Nanobody substitutions against a bacterial carrier domain

The surface that the binder covers on this target, a bacterial carrier domain-containing protein, is mostly helical, with loop residues at its edges. It mixes nonpolar side chains with polar and charged ones, several of them glutamates.

The target sequence is: MRETNLDPAIKAIFGQVFEVRPEEITNQTRRGDLERWDSLGHLVLLEALREEFRIEIEPEQALEMETVGDVKRVVTTLLNEKDSR

The binder is a nanobody (VHH), whose starting sequence is: QVQLVETGGGLVQPGGSLRLSCAASGFTSRILLSGWARQVPGKGLEWVSYILKDGRTGYQDSVKGRFTISRDNAKSTVYLQMNSLKPEDTAVYYCATLTRDRRTRKVRLSWGQGTQVTVSS

A model of the two together, with the target as the first chain:
């Protein structure tokens, strides 16, 4: 059985942090496309992701997060590494 | 549910100062981050400053050196000291708190109703 899709959880966090509807977000949505996704908004997003998923996000991984698709990819990778340990 | 109430807004001349307060109540959740965002007329909502649980702070570049965020844990209150105010600081300021609900373990961002700051020029 495949693992649960993270898309709904990540979109819920984006909706909470950036005050957007899930349908306003695609994998191609990027920093700056959402007014609140500025540099401080990115830090709030990182804190929400760390706590929601209980993951450690290193600075270089945070820099990789330019789009919503990047966020999903990085979180998925970190969860897989956490589960393998 | 955390409830947030902002106070301290008002009308001030350029160069003036204001101190915003954000009182939090309803402590069923662990506070991870508190902060301030503002809605400038004609623009969307933008983050201004934050303070983390461990005390680290951050500021939008346009307010660095002029604004100071602080926290009084005994009063469950977060402050934004705004000095050297400029007309472009005119906005509705909202307090925000990122919490983890102890029952559901979900992360939640809560907002106050906002307080108007007007810097006349």

Residues are numbered sequentially along each chain, without an antibody numbering scheme. Nothing here is measured in a lab: the structures and the effect of each change are computed predictions. Every variant is made from, and compared with, the best design so far, called the template. The first template is the starting design, which the modelling cannot place on the target with confidence.

L109P, in the binder's CDR3 loop, is predicted to bind more weakly. Neither design has a reliable placement, so no particular contact can be blamed. Proline restricts the backbone and removes its amide hydrogen, which may be unwelcome in this stretch of the loop. The template keeps Leu109.

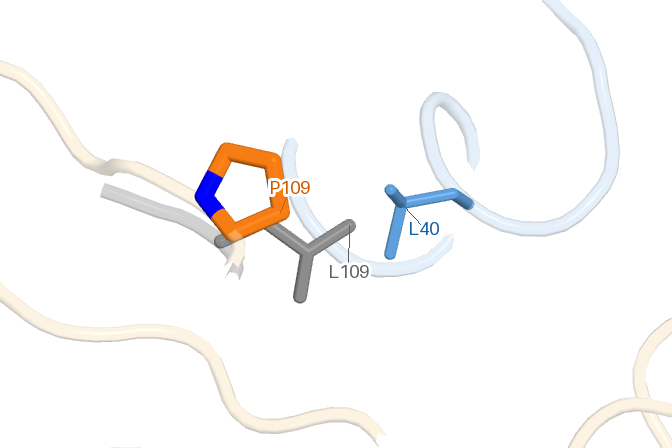
L109P near target Leu40, with the old binder laid onto the new pose; in close-ups the old side chain is gray, the new one orange and target residues blue. Here and below, any dashes link polar atoms that lie close in one sampled model; the description keeps to bonds found in a majority of the models.

L109I leaves predicted binding about the same. Isoleucine matches leucine in size and nonpolar character but branches closer to the backbone. The binder's position remains uncertain, and the template is unchanged.

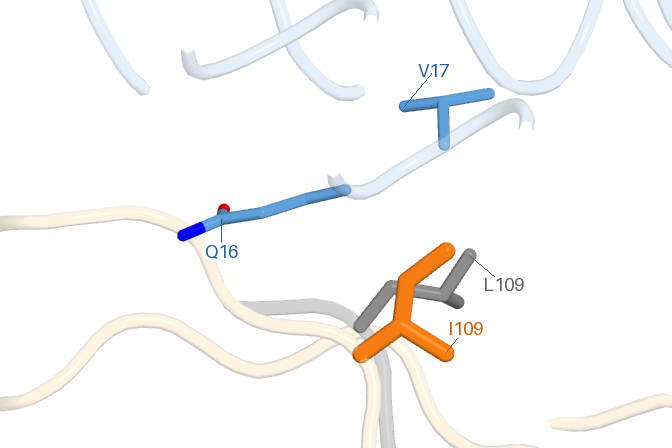
L109I with target Gln16 and Val17.

L109Y is expected to bind more weakly. Tyrosine brings both a large ring and a polar hydroxyl, and without a dependable pose we cannot tell which matters. Leucine stays.

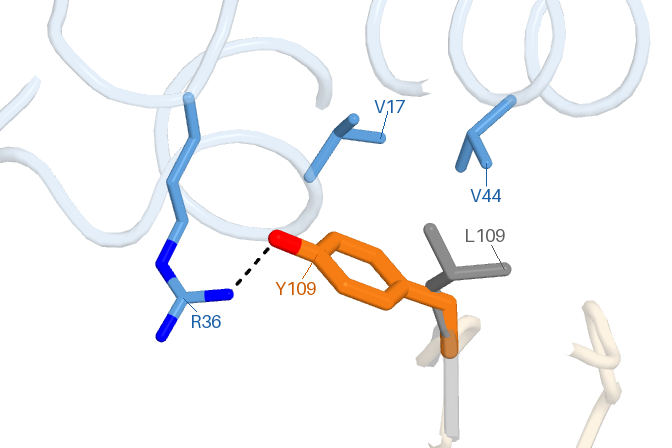
L109Y with target Val17, Arg36 and Val44, the old binder laid onto the new pose.

V107I, also in CDR3, is predicted to bind more tightly. The binder now takes a credible position, with its Ile107 resting against the target's Glu51. Glutamate is charged at its tip, but the carbons leading to that tip offer a surface for nonpolar contact. Isoleucine keeps valine's branching and adds one carbon, which may supply useful reach. This variant becomes the template.

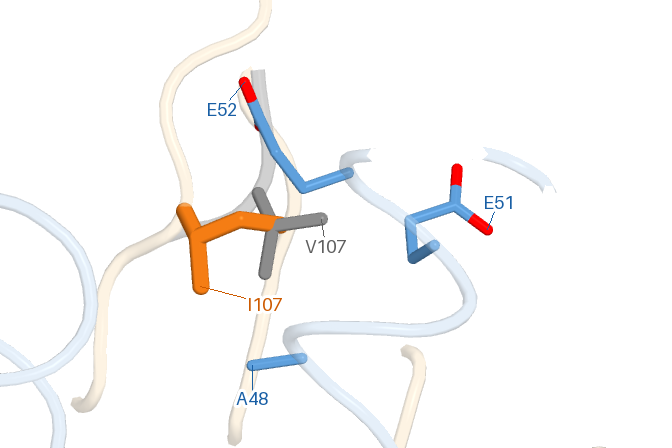
V107I with target Ala48, Glu51 and Glu52.

With R30T, in CDR1, the binder is predicted to bind more weakly. Its Arg30 only grazes the target's Glu51 in the template, yet with threonine the placement becomes uncertain. A long, positive side chain may help draw the loop toward this acidic region even without close contact. Arg30 is retained.

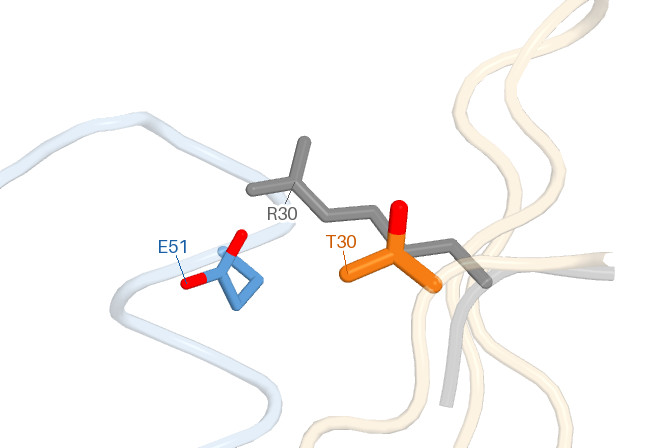
R30T with target Glu51.

Y50K, in CDR2, is modelled as binding more weakly. The binder's Tyr50 lies against the target's Leu40 and Leu43, whereas the lysine variant has no trustworthy pose. The likely cost is trading a broad ring, well suited to covering two leucines, for a flexible, charged chain. The template keeps its tyrosine.

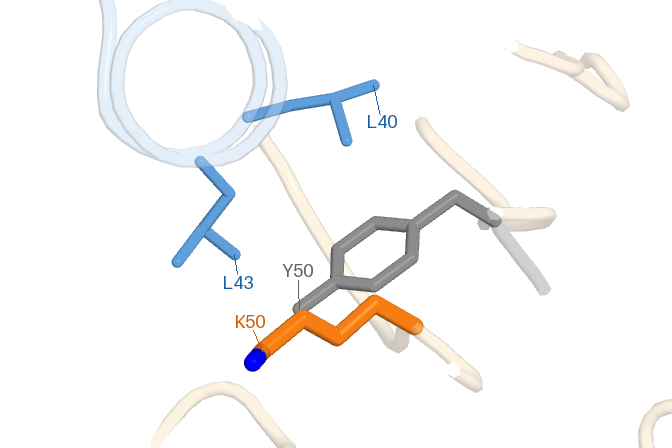
Y50K with target Leu40 and Leu43.

I107Q is predicted to bind more weakly. The binder's Ile107 leans on the target's Glu51, and with glutamine there is no longer a well-defined complex. A polar amide might seem a natural neighbor for glutamate, but the result suggests that the useful contact here is nonpolar. Ile107 stays.

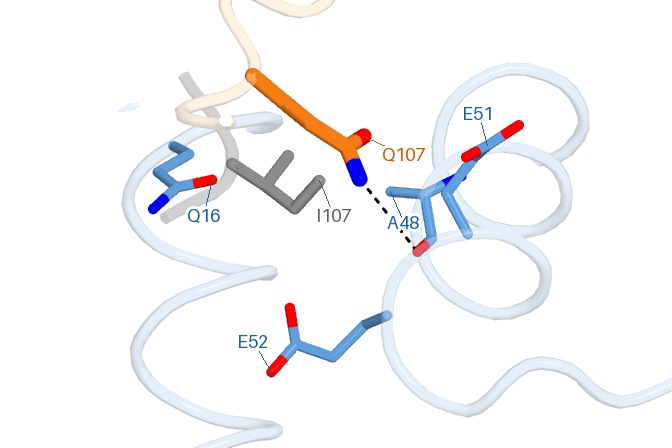
I107Q with target Gln16, Ala48, Glu51 and Glu52.

For L52K, in CDR2, the prediction is that it binds more tightly. The binder's Leu52 simply rests on the target's Glu47, while Lys52 forms a salt bridge with it, pairing opposite charges. The lysine also comes close to the target's positive Arg50, a repulsion that is apparently outweighed. Elsewhere, the backbone of binder Gly44 gains a hydrogen bond to target Glu35, and binder Trp47 meets target Gly41, so the benefit may extend beyond the new ion pair. The variant becomes the template, carrying Lys52 and Ile107.

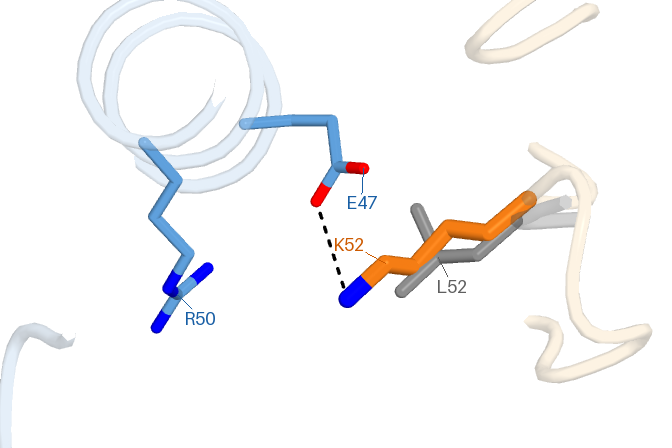
L52K with target Glu47 and Arg50.

I107L is predicted to bind far more weakly. In place of the contact between binder Ile107 and target Glu51, there is no reliable pose at all. These two side chains differ only in where they branch, so nonpolar character alone is evidently not enough. Shape or backbone preference probably matters, though the contacts cannot say how. The substitution is dropped.

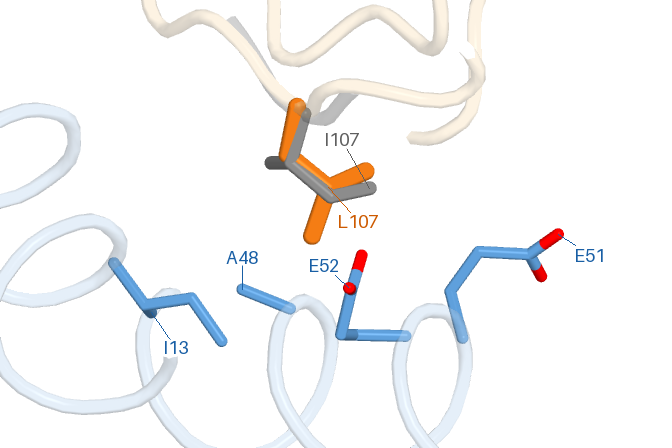
I107L with target Ile13, Ala48, Glu51 and Glu52.

L98M, in CDR3, is expected to bind far more weakly. The binder's Leu98 sits against both Glu47 and Ala48 of the target, while methionine keeps only Ala48. The binder also loses the contacts of its Leu33 with target Val44 and its Arg100 with target Glu51, along with its Gly44 hydrogen bond to target Glu35. It gains a hydrogen bond from its Ile107 backbone to target Gln16. Such scattered changes suggest that compact, branched leucine seats the binder in a way that flexible methionine does not. Leu98 remains.

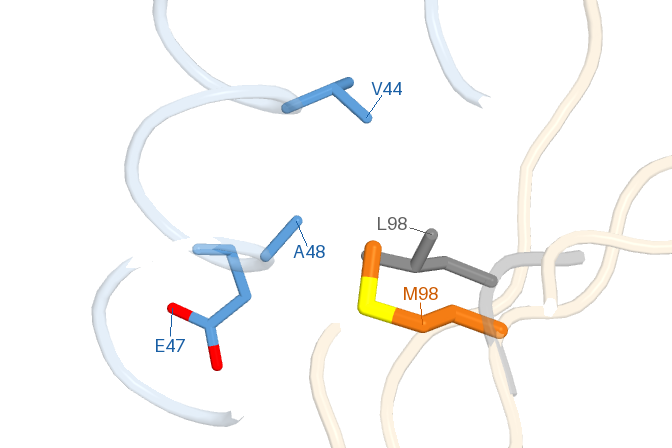
L98M with target Val44, Glu47 and Ala48.

L98W is predicted to bind far more weakly as well. Leucine's fit against the target's Glu47 and Ala48 gives way to an uncertain placement. Tryptophan may be too bulky to lie so near the helix. Together with methionine, it points to a position that is particular about shape, and the template is unchanged.

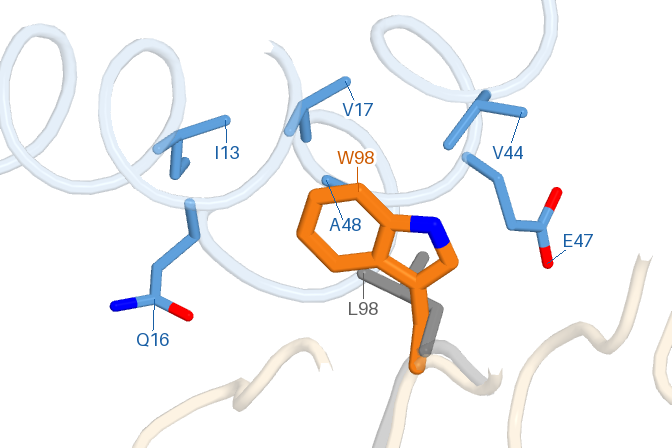
L98W with target residues including Val44, Glu47 and Ala48, the variant laid onto the earlier design's pose.

L109N is modelled as binding far more weakly. In the present template, binder Leu109 touches the target's Gln16 and Val17, and its backbone hydrogen-bonds to Gln16. Asparagine instead hydrogen-bonds to the backbone of target Val17 and touches Val17 and Val44, and the whole binder shifts. Binder Trp47, Leu98 and Ile107 gain contacts with target Ser39, Val44 and Ala48, respectively, while binder Leu33, Gly44 and Leu45 lose theirs with target Val44, Glu35 and Arg36. New contacts need not mean a better interface: a polar amide between two valines probably gives up more than it recovers. Leu109 is kept.

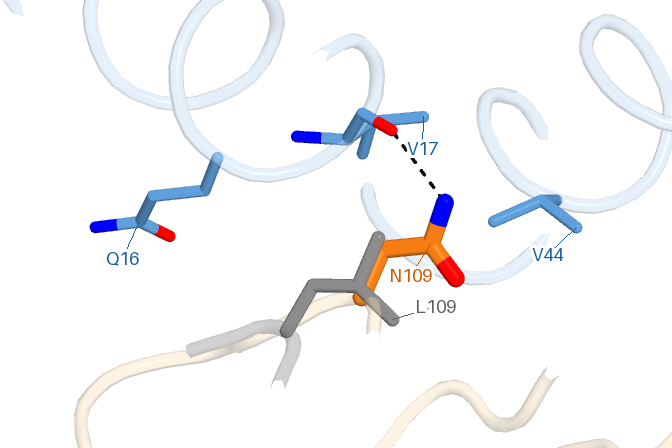
L109N with target Gln16, Val17 and Val44.

R56T/I107F, combining substitutions in CDR2 and CDR3, is predicted to bind far more tightly. Binder position 56 makes no lasting contact with the target as either arginine or threonine. At position 107, isoleucine reaches only the target's Glu51, whereas phenylalanine lies against Ile13, Gln16, Ala48, Glu51 and Glu52 and makes a backbone hydrogen bond to Gln16. The binder shifts, bringing its Trp47 onto target Leu43, its Lys52 against target Glu47 and its Leu98 onto target Val44. It gives up its Gly44 bond to target Glu35 and the contacts of its Leu45 and Trp47 with target Arg36 and Gly41.

A flat ring spanning two helical segments is a plausible explanation, and would fit the idea that position 107 needs a nonpolar group of suitable shape. However, neither substitution is tested alone, so the gain belongs to the pair. Both enter the template.

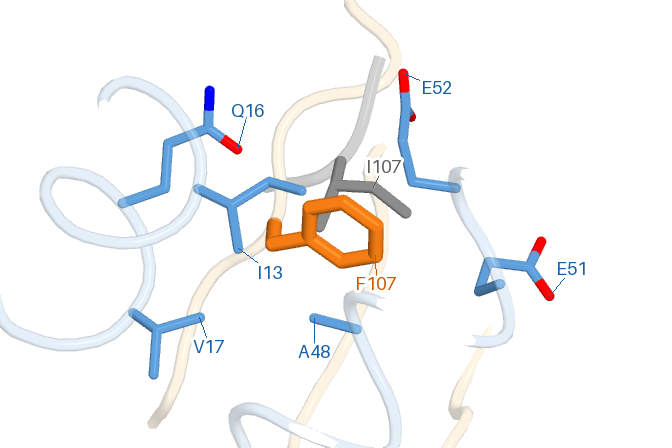
I107F with target Ile13, Gln16, Val17, Ala48, Glu51 and Glu52.

K106L, in CDR3, makes no appreciable difference to predicted binding. Lysine and leucine both rest on the target's Gln16, suggesting that this contact needs no positive charge. Binder Arg30 also comes near the like-charged target Arg54, without an evident net cost. The template keeps Lys106.

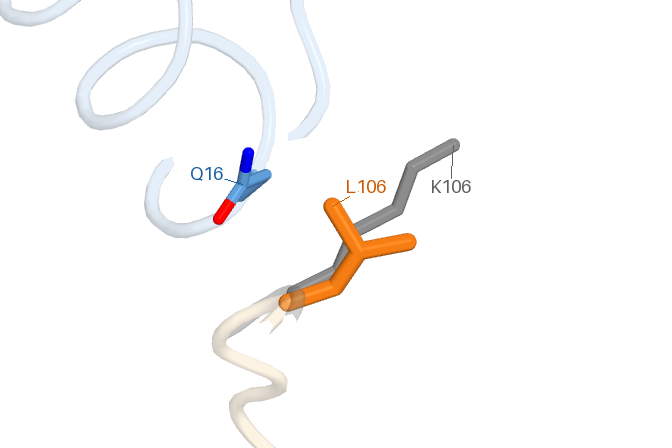
K106L with target Gln16.

L109F is expected to bind about as tightly as the template. In the current pose, binder Leu109 touches only the target's Val44, and phenylalanine adds Val17 and Leu40. The contacts do not explain why this wider coverage brings no gain. Tolerance of isoleucine and phenylalanine, but not asparagine, tyrosine or proline, suggests a preference for nonpolar side chains that leave the backbone free, although the templates differ across these variants. Leucine stays.

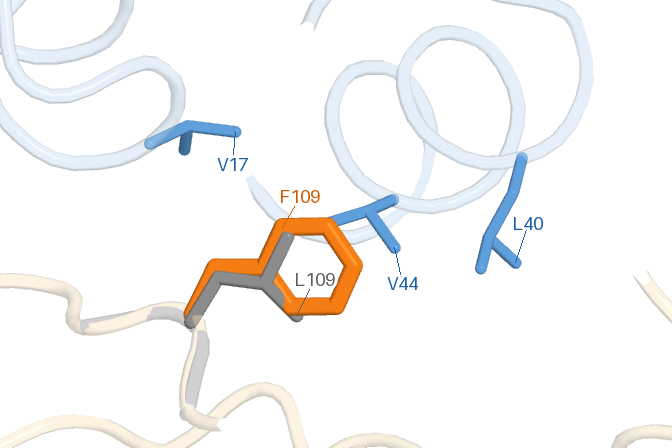
L109F with target Val17, Leu40 and Val44.

L32F, in CDR1, is predicted to bind more weakly. Either side chain lies against the target's Glu51, but with phenylalanine the binder's nearby Arg30 loses its salt bridge to that glutamate. The larger ring may disturb the arginine's approach. Leu32 is retained.

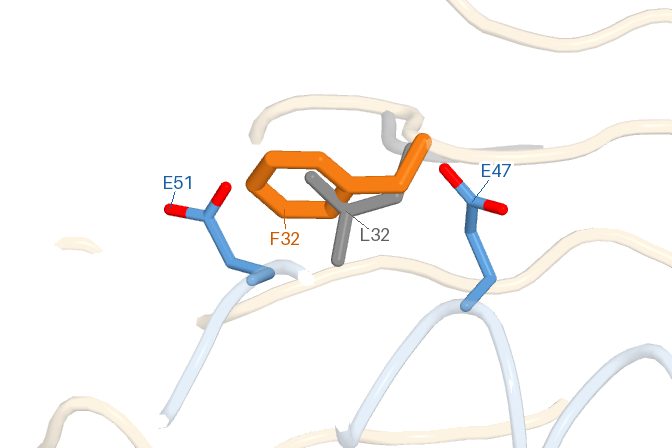
L32F with target Glu47 and Glu51.

S29G/K106L leaves predicted binding essentially unchanged. Binder position 29, in CDR1, has no persistent target contact as serine or glycine, and Leu106 touches the target's Gln16 as lysine does. The salt bridge from binder Arg100 to target Glu51 disappears without an apparent penalty. Neither substitution is carried forward.

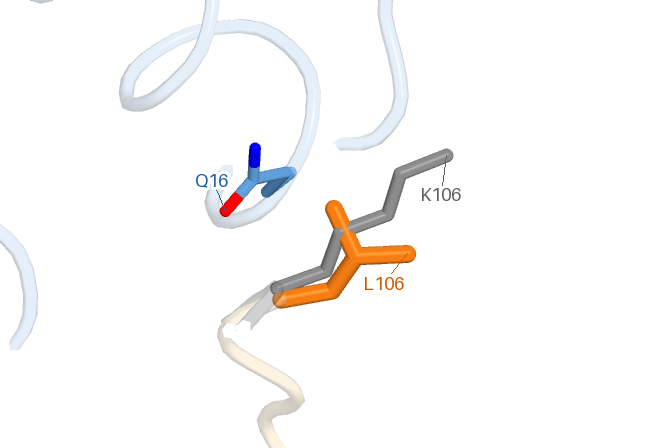
K106L, from the S29G/K106L variant, with target Gln16.

S29G alone is also predicted to bind about as tightly as the template. Position 29 still makes no stable contact, while binder Arg100 again loses its salt bridge to target Glu51 and binder Leu98 loses touch with target Ala48. Glycine's flexibility may allow small rearrangements, and these individual contacts seem dispensable in this setting. Ser29 stays.

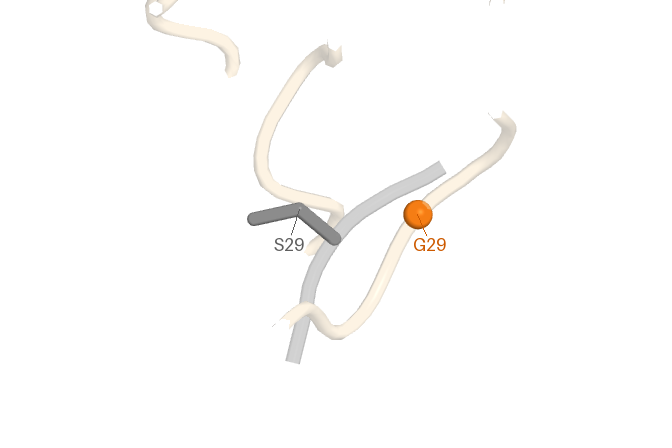
S29G, with no target residue close enough to be drawn.

The best design overall is therefore the R56T/I107F variant, which differs from the start by L52K/R56T/V107F. It is predicted to bind far more tightly than the starting design, with moderate confidence in its modelled interface.

Its sequence is: QVQLVETGGGLVQPGGSLRLSCAASGFTSRILLSGWARQVPGKGLEWVSYIKKDGTTGYQDSVKGRFTISRDNAKSTVYLQMNSLKPEDTAVYYCATLTRDRRTRKFRLSWGQGTQVTVSS

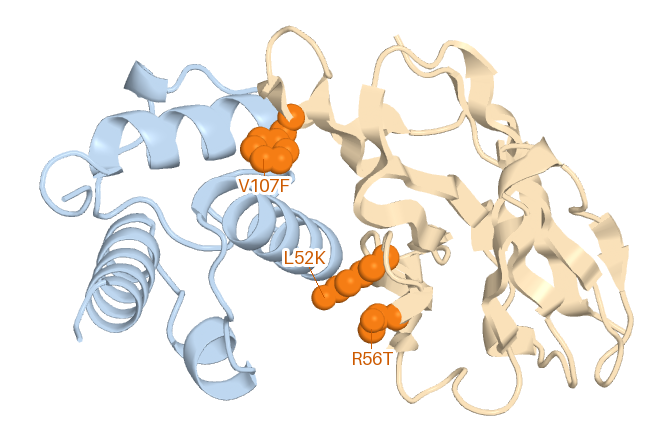
The whole final complex, with the target pale blue, the binder pale orange and the side chains that differ from the start as orange spheres.

The predictions favor a binder that covers this target's nonpolar surface with well-fitted side chains and meets its glutamates with positive charge. In CDR3, they favor leucine at 98 against target Val44, Glu47 and Ala48, and leucine or phenylalanine at 109 against target Val44. At 107 they favor phenylalanine, tested only alongside Thr56, reaching from target Ile13 and Gln16 to Ala48, Glu51 and Glu52. Binder Tyr50 and the framework residues Trp47 and Trp111 together cover target Leu40 and Leu43, though the tryptophans are untested.

On the acidic side, the predictions favor binder Lys52 paired with target Glu47, and binder Arg30 paired with target Glu51, with Leu32 beside it. Binder Arg100 reaches target Glu51 and Glu52, but its bridge to Glu51 appears expendable, and binder positions 29 and 106 tolerate the changes tried. The predictions argue against threonine at 30, phenylalanine at 32, lysine at 50, methionine or tryptophan at 98, glutamine or leucine at 107, and proline, tyrosine or asparagine at 109. At 98 and 107 especially, they favor a particular shape, and even a chemically mild substitution can be costly.